The starting design was a helical minibinder of 83 residues, modelled against loops and neighbouring strands of a LURP-one-related family protein from Colwelliaceae.

Target sequence: MATFKLKQKFLSITEKFEIKNEQDEIVYLVEGKFFSIGKRFTLFDNKENVLAEIKQKLLSFRPQFHILLNDGSHAQIIKTFLPLFSSRFLVTIDQPGAGARELEITGNFLSHEYSFTENGQVLAQVSKEMFSFRDTYGLEVHDESLNEIIVSLLIVIDAIHHGNDKN

Starting binder: ESPEGFYKRLNKENGLSGFAAVFVKKILKDYENSENAKGYLSKEERIEIFEEFKEEVEDVPATEKEREIIRQAFDFVIEKIKQ

This is the structural model for those sequences.
């Protein structure tokens, strides 16, 4: 199990920010470009090697992102609406040498209280209650082989709900 | 020619409405924001990003006329950056 610490806010057309562990050590670096026609992010390890490219699909009806990892894994995430106006994200993951997987992400995205599930099993959890700092939230990933995929999905969710976004 | 002048001319020539009008406005706004971010994005980076977006227009679920209008907007901003 791995635990990550993130800040809650993006403020400019380009952003660089850090993702840390419980010991306050940098694990990932993120660079984002917030174009209104399509957001883009690059995930790096702490030595600035590229781990993933994250791209918003141009002008989709529902917010939709594609994630390509350096190991050839691919994920697609789509925001959906359910009856009674709750929203969730549906995710497909395709890893080389493994079968396709489907995840669901549900909870309260604006308050940073949500979970990643596969067939009813919780794979990761986001919560403000993991850390005492007021502008910080935590991500717990139960299967560490999914760290970069789950971190990339979290970046997308924050990008969709950051600032002036309206569902 | 200014972004505003370009928009007006494009509208006069094509009758911009709905989807195409929104997309063209977003392209022009992103161009203006990228100009304000020159300290973070080089000229070459800005050209590359807009050219990459232009390549994705083929996949946009729109009419052929709408896609051509959108391509013209990308061409305009790419040429402005090159100047």
């Amino acid at each position: 199990m791995a635990t990550f610490k993130l800040k809650q806010k993006f403020l400019s057309i380009t952003e660089k920010f850090e993702i840390k562990n419980e010991q306050d050590e940098i694990v990932y670096l993120v660079e984002g470009k917030f174009f209104s026609i399509g957001k883009r992010f690059t995930l790096f390890d702490n030595k600035e090697n590229v781990l993933a490219e994250i791209k918003q699909k141009l002008l989709s009806f529902r917010p939709q992102f594609h994630i390509l990892l350096n190991d050839g894994s691919h994920a697609q995430i789509i925001k959906t609406f359910l009856p009674l106006f709750s929203s969730r994200f549906l995710v497909t993951i395709d890893q080389p040498g493994a079968g396709a997987r489907e995840l669901e992400i549900t909870g309260n995205f604006l308050s940073h209280e949500y979970s990643f599930t596969e067939n009813g099993q919780v794979l990761a959890q986001v919560s403000k209650e993991m850390f005492s700092f007021r502008d910080t939230y935590g991500l717990e990933v139960h299967d560490e082989s999914l760290n970069e995929i789950i971190v990339s999905l979290l970046i997308v969710i924050d990008a969709i709900h950051h600032g002036n976004d309206k569902n | 020619e200014s972004p505003e002048g370009f928009y007006k001319r494009l509208n006069k020539e094509n009758g911009l409405s709905g989807f195409a009008a929104v997309f063209v406005k977003k392209i022009l706004k992103d161009y203006e924001n990228s100009e304000n971010a020159k300290g973070y994005l080089s000229k070459e980076e800005r050209i590359e990003i807009f050219e990459e977006f232009k390549e994705e227009v083929e996949d946009v679920p729109a009419t052929e006329k709408e896609r051509e209008i959108i391509r013209q907007a990308f061409d305009f901003v790419i040429e402005k950056i090159k100047q």

Nothing was tested at the bench; all structures and effects on binding were computed.

Let's look at how the binder sat. Its second helix lay along two target loops, one carrying Phe35 and Ile37, the other Leu58 and Leu59. From its third helix, Phe53 touched both loops, while Glu52 and Glu56 formed salt bridges nearby. Between those helices, binder Tyr40 and Leu41 rested on target Thr14.

## Round 1: F19V/L41I

Predicted binding for the F19V/L41I variant was stronger than for the starting design. Binder Phe19 had leaned on target Leu59, whereas Val19 found no lasting partner. In the binder's loop, Ile41 kept target Lys33 but traded Thr14 for Phe35, and binder Glu45 gained a salt bridge to Lys33. The replacements came together, so we cannot credit either alone. Both were carried forward as the running best.

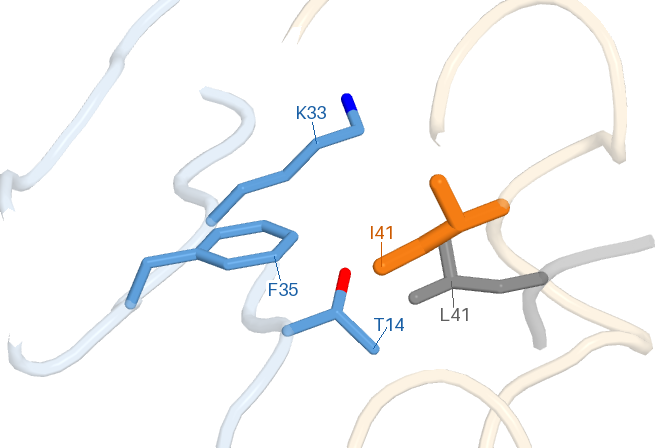
L41I, with the old side chain in gray, the new one in orange, and target Thr14, Lys33 and Phe35 in blue. These views use one predicted model apiece and draw its polar contacts as dashes; some don't hold up in repeat predictions, and the text doesn't count them.

## Round 2: E56V

In terms of modelled binding, E56V made the binder far inferior to the running best. There, Glu56 in helix 3 lay against target Lys57 and Leu58, with a salt bridge to the lysine and a hydrogen bond to the leucine's backbone. Valine's side chain can make neither bond, which may be why the variant could not be placed reliably.

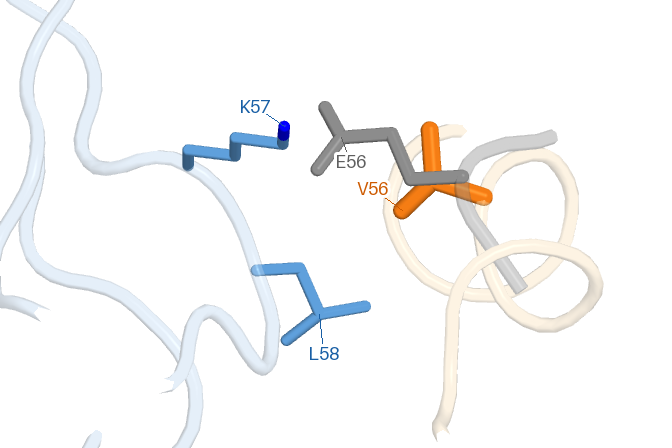
E56V beside target Lys57 and Leu58.

## Round 3: K26D

Introduced into this binder, K26D was a predicted setback. Lys26 in helix 2 had rested on target Ile37; the shorter aspartate met Ser36 instead. Other contacts fell away, including binder Ile41 against target Phe35. Lysine's long hydrocarbon stem was plausibly the better neighbour for an isoleucine.

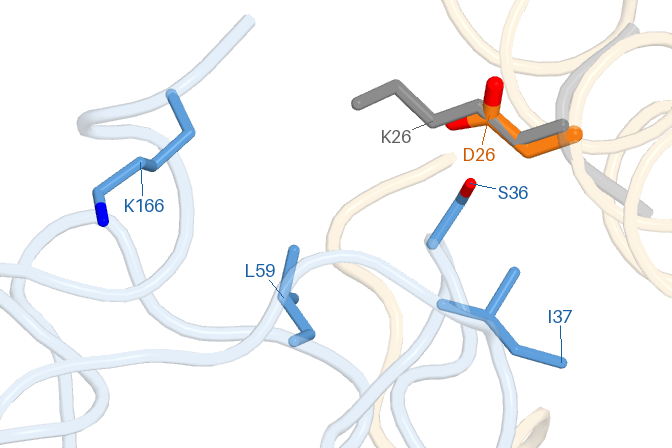
K26D with target Ser36, Ile37 and Leu59.

## Round 4: E56Y

E56Y was expected to leave the binder holding the target much less tightly than the running best. No dependable arrangement of the complex emerged. Tyrosine can form hydrogen bonds, but it is bulky and offered no negative charge to target Lys57, so it was probably a poor stand-in for glutamate.

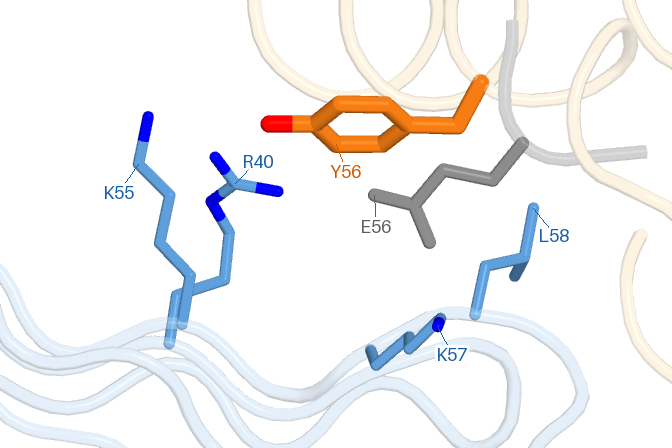
E56Y among target Arg40, Lys55, Lys57 and Leu58.

## Round 5: E56N

According to the prediction, E56N made the binder worse at holding the target. Asn56 still touched target Leu58, but the salt bridge and backbone hydrogen bond were gone, and binder Phe53 slipped off Leu58 while gaining Phe35. Notice that asparagine cost less than valine or tyrosine. A compact polar group may have been easier to accommodate, though it lacked glutamate's reach and charge.

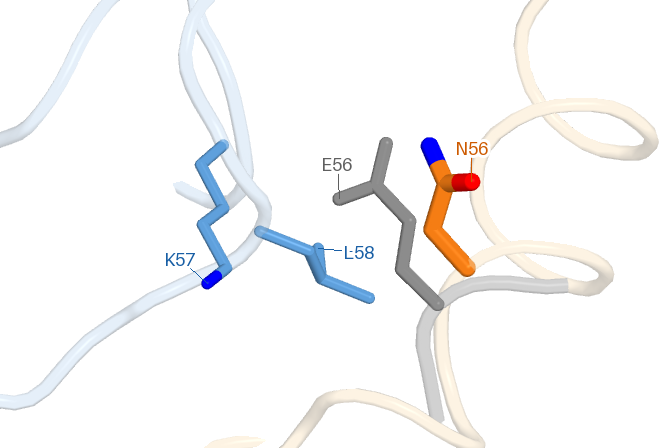
E56N next to target Lys57 and Leu58.

## Round 6: E52R/F53I

Computed binding strength for E52R/F53I fell far below that of the running best, and the binder's position became uncertain. In helix 3, Glu52 had paired with target Arg40 and Lys55, while Phe53 covered Ile37, Gly38 and Leu58. Arginine would put positive charge beside positive charge, and isoleucine would remove a broad ring. Either could have done the damage.

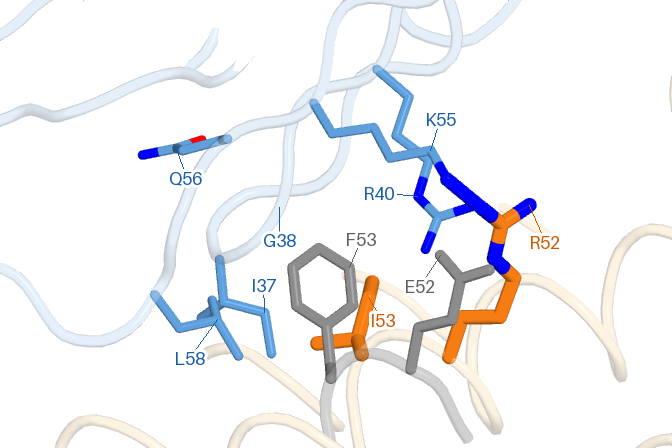
E52R/F53I with target Ile37, Gly38, Arg40, Lys55 and Leu58.

## Round 7: K26T/F53M

For binding the target, K26T/F53M was predicted to be greatly inferior to the running best. Threonine shortened the binder side chain that had reached target Ile37, and methionine put a flexible chain where a flat ring had spanned both target loops. With two replacements and no trustworthy complex, we cannot divide the blame.

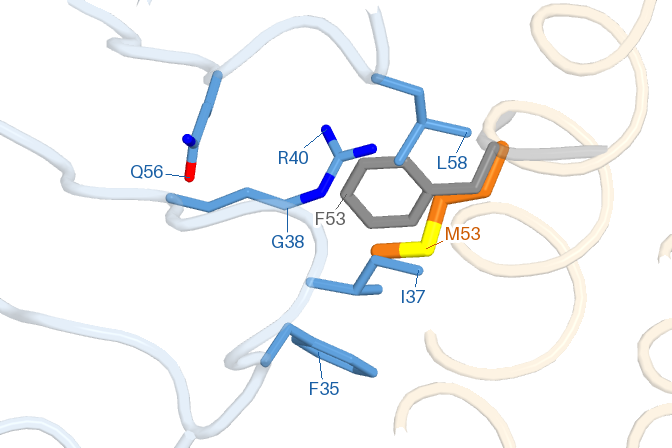
F53M near target Phe35, Ile37, Gly38 and Leu58.

## Round 8: E52H

On its own, E52H was a large setback for computed binding, leaving no convincing fit. Histidine is mostly uncharged at neutral pH and could not reproduce the salt bridges to Arg40 and Lys55 on the target's strands. Like the earlier arginine variant, this suggested that the basic patch needed an acidic partner.

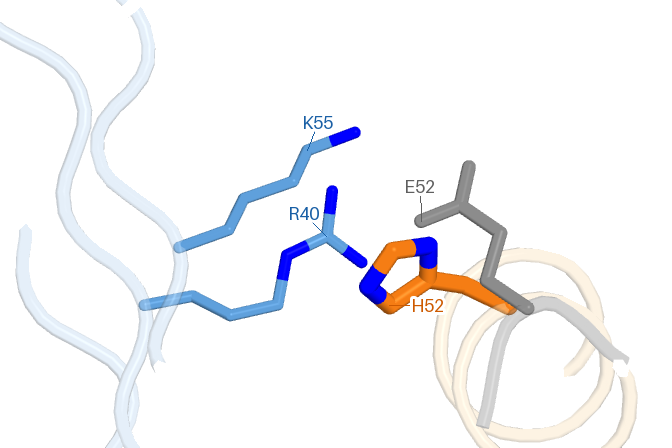
E52H facing target Arg40 and Lys55.

## Round 9: S34E

In the model, S34E left the binder gripping far less tightly than the running best. Ser34, in helix 2, had sat against target Phe35; with glutamate, the binder had no well-defined placement. A longer, charged side chain may have crowded that nonpolar ring.

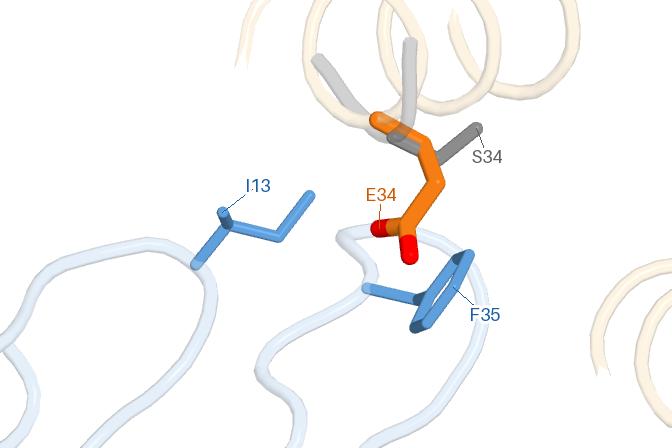
S34E, laid onto the earlier design's pose, with target Ile13 and Phe35.

## Round 10: F53Q

The prediction made F53Q much worse at holding the target, with no reliable bound structure. This time binder position 53 changed alone. Polar glutamine presumably could not replace the ring's packing across target Ile37, Gly38 and Leu58, a reading consistent with both paired replacements that had removed it.

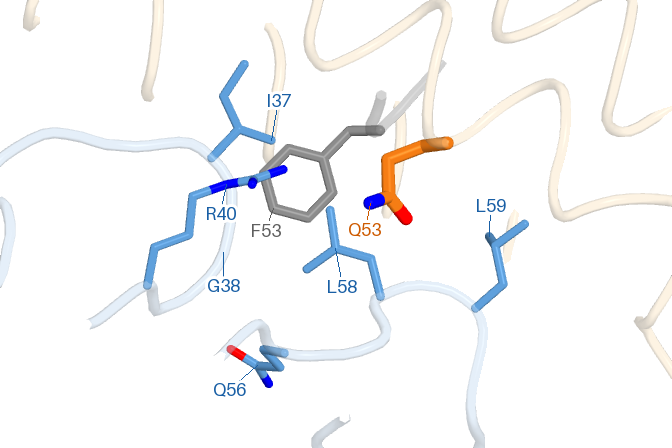
F53Q with target Ile37, Gly38, Arg40 and Leu58.

## Round 11: I41T

Modelled binding for I41T was far weaker than for the running best, and the docking was unresolved. The binder's Ile41 had nestled against target Lys33 and Phe35. Threonine is similarly branched but smaller and polar, so nonpolar bulk seemed to matter in this loop.

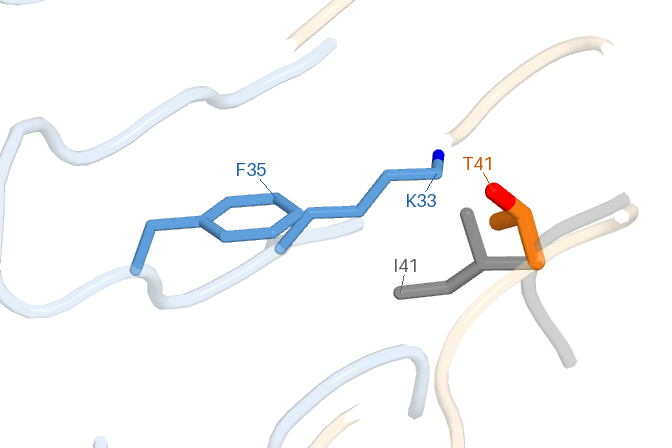
I41T beside target Lys33 and Phe35.

## Round 12: D30E

In terms of predicted binding, D30E made the binder superior to the running best. Asp30 in helix 2 had touched target Phe35 and Ser36, hydrogen bonding to the serine and to the backbone of Ser36 and Ile37. Glu30, one carbon longer, bonded to the Gly38 backbone and lay against Ile37 and Leu58.

The whole binder shifted, too. Its Val19, Val22 and Phe23 now met target Phe61, although some contacts, such as binder Tyr40 with target Thr14, were lost. The benefit may have come from this reseating as much as from the new bond. D30E joined the running best.

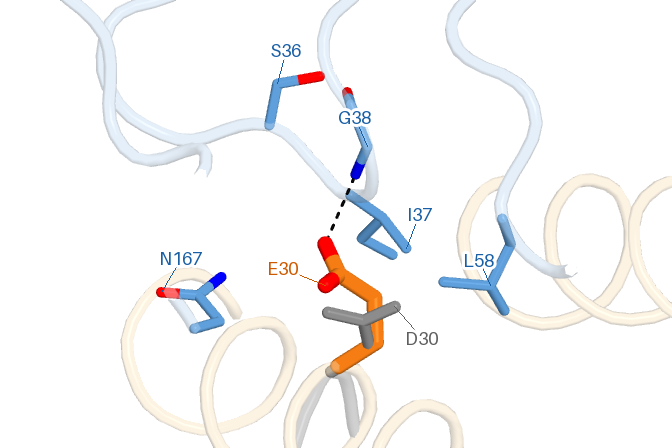
D30E, with the old binder laid onto the new pose, near target Ser36, Ile37, Gly38 and Leu58.

## Round 13: F74V

Introduced into the updated binder, F74V was a major predicted setback. Phe74 had reached from helix 4 to target Leu58 and Leu59, while valine kept no consistent contact. Binder Lys26 gained a hydrogen bond to the Leu58 backbone, but that apparently did not repay the lost hydrophobic packing.

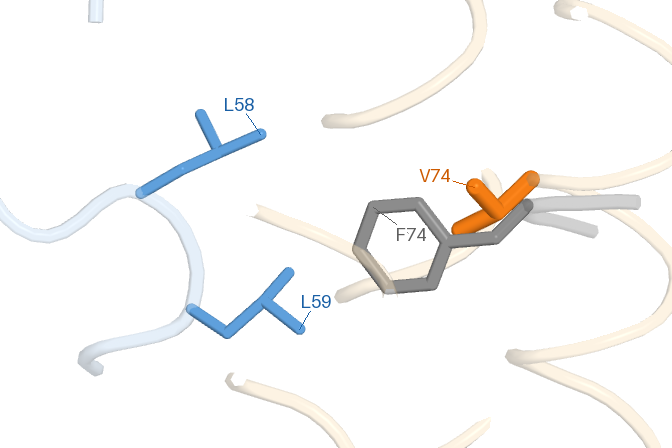
F74V opposite target Leu58 and Leu59.

## Round 14: V22Y

V22Y was expected to leave the binder attached more tightly than the running best. Both side chains touched target Phe61 from helix 2, but tyrosine plausibly offered that ring a broader, aromatic surface. Binder Lys26 also gained contacts with target Ile37 and Leu58, including a backbone hydrogen bond, while binder Ser34, Ile41 and Arg46 let go of Ile37. The replacement was kept.

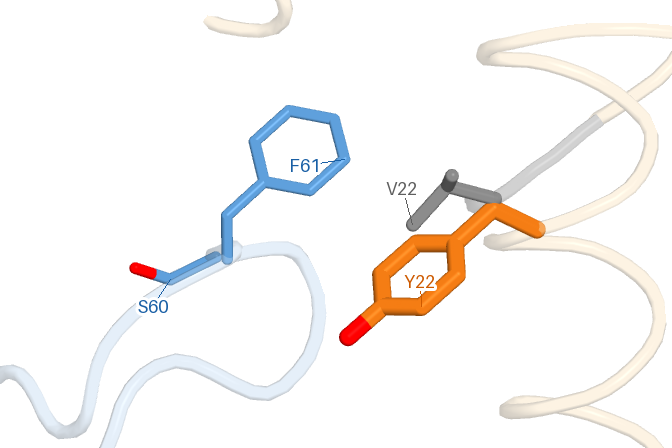
V22Y with target Ser60 and Phe61.

## Round 15: I70Y

According to the prediction, I70Y left the binder about as good at holding the target as before. Isoleucine and tyrosine alike only grazed target Leu59 from helix 4, so this position probably contributed little. The running best kept Ile70.

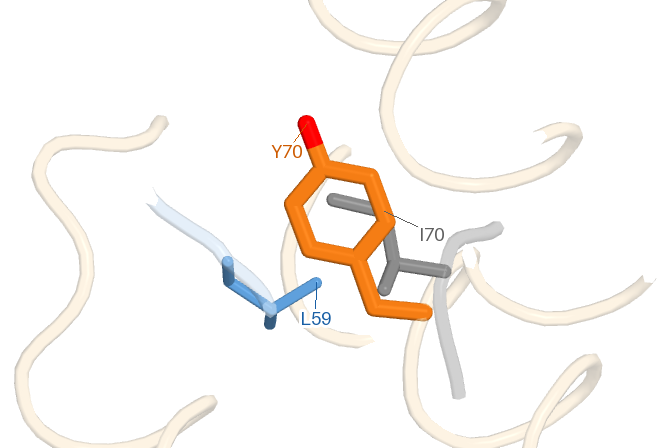
I70Y near target Leu59.

## What the predictions favored

The overall best design carried F19V/V22Y/D30E/L41I, with a confidently modelled interface and far better predicted binding than the start.

Final binder: ESPEGFYKRLNKENGLSGVAAYFVKKILKEYENSENAKGYISKEERIEIFEEFKEEVEDVPATEKEREIIRQAFDFVIEKIKQ

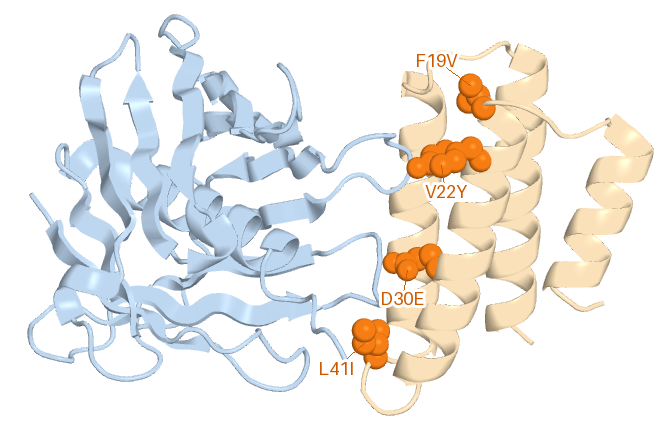
The final complex, with the target pale blue, the binder pale orange and the side chains that differ from the start as orange spheres.

So what did this target want? The predictions favored nonpolar cover for its loops: binder Ile41 against target Phe35, the rings of binder Phe53 and Phe74 around target Leu58 and Leu59, and binder Tyr22 beside target Phe61. They also favored long side chains that could reach the loops' backbone, namely binder Lys26, Glu30 and Glu56, and an acid at binder position 52 facing target Arg40 and Lys55.

They argued against giving up the binder's glutamates at 52 and 56, removing its rings at 53 and 74, or putting short polar residues at 26 and 41. And negative charge suited only certain places: at binder position 34, next to target Phe35, they preferred a small serine to glutamate.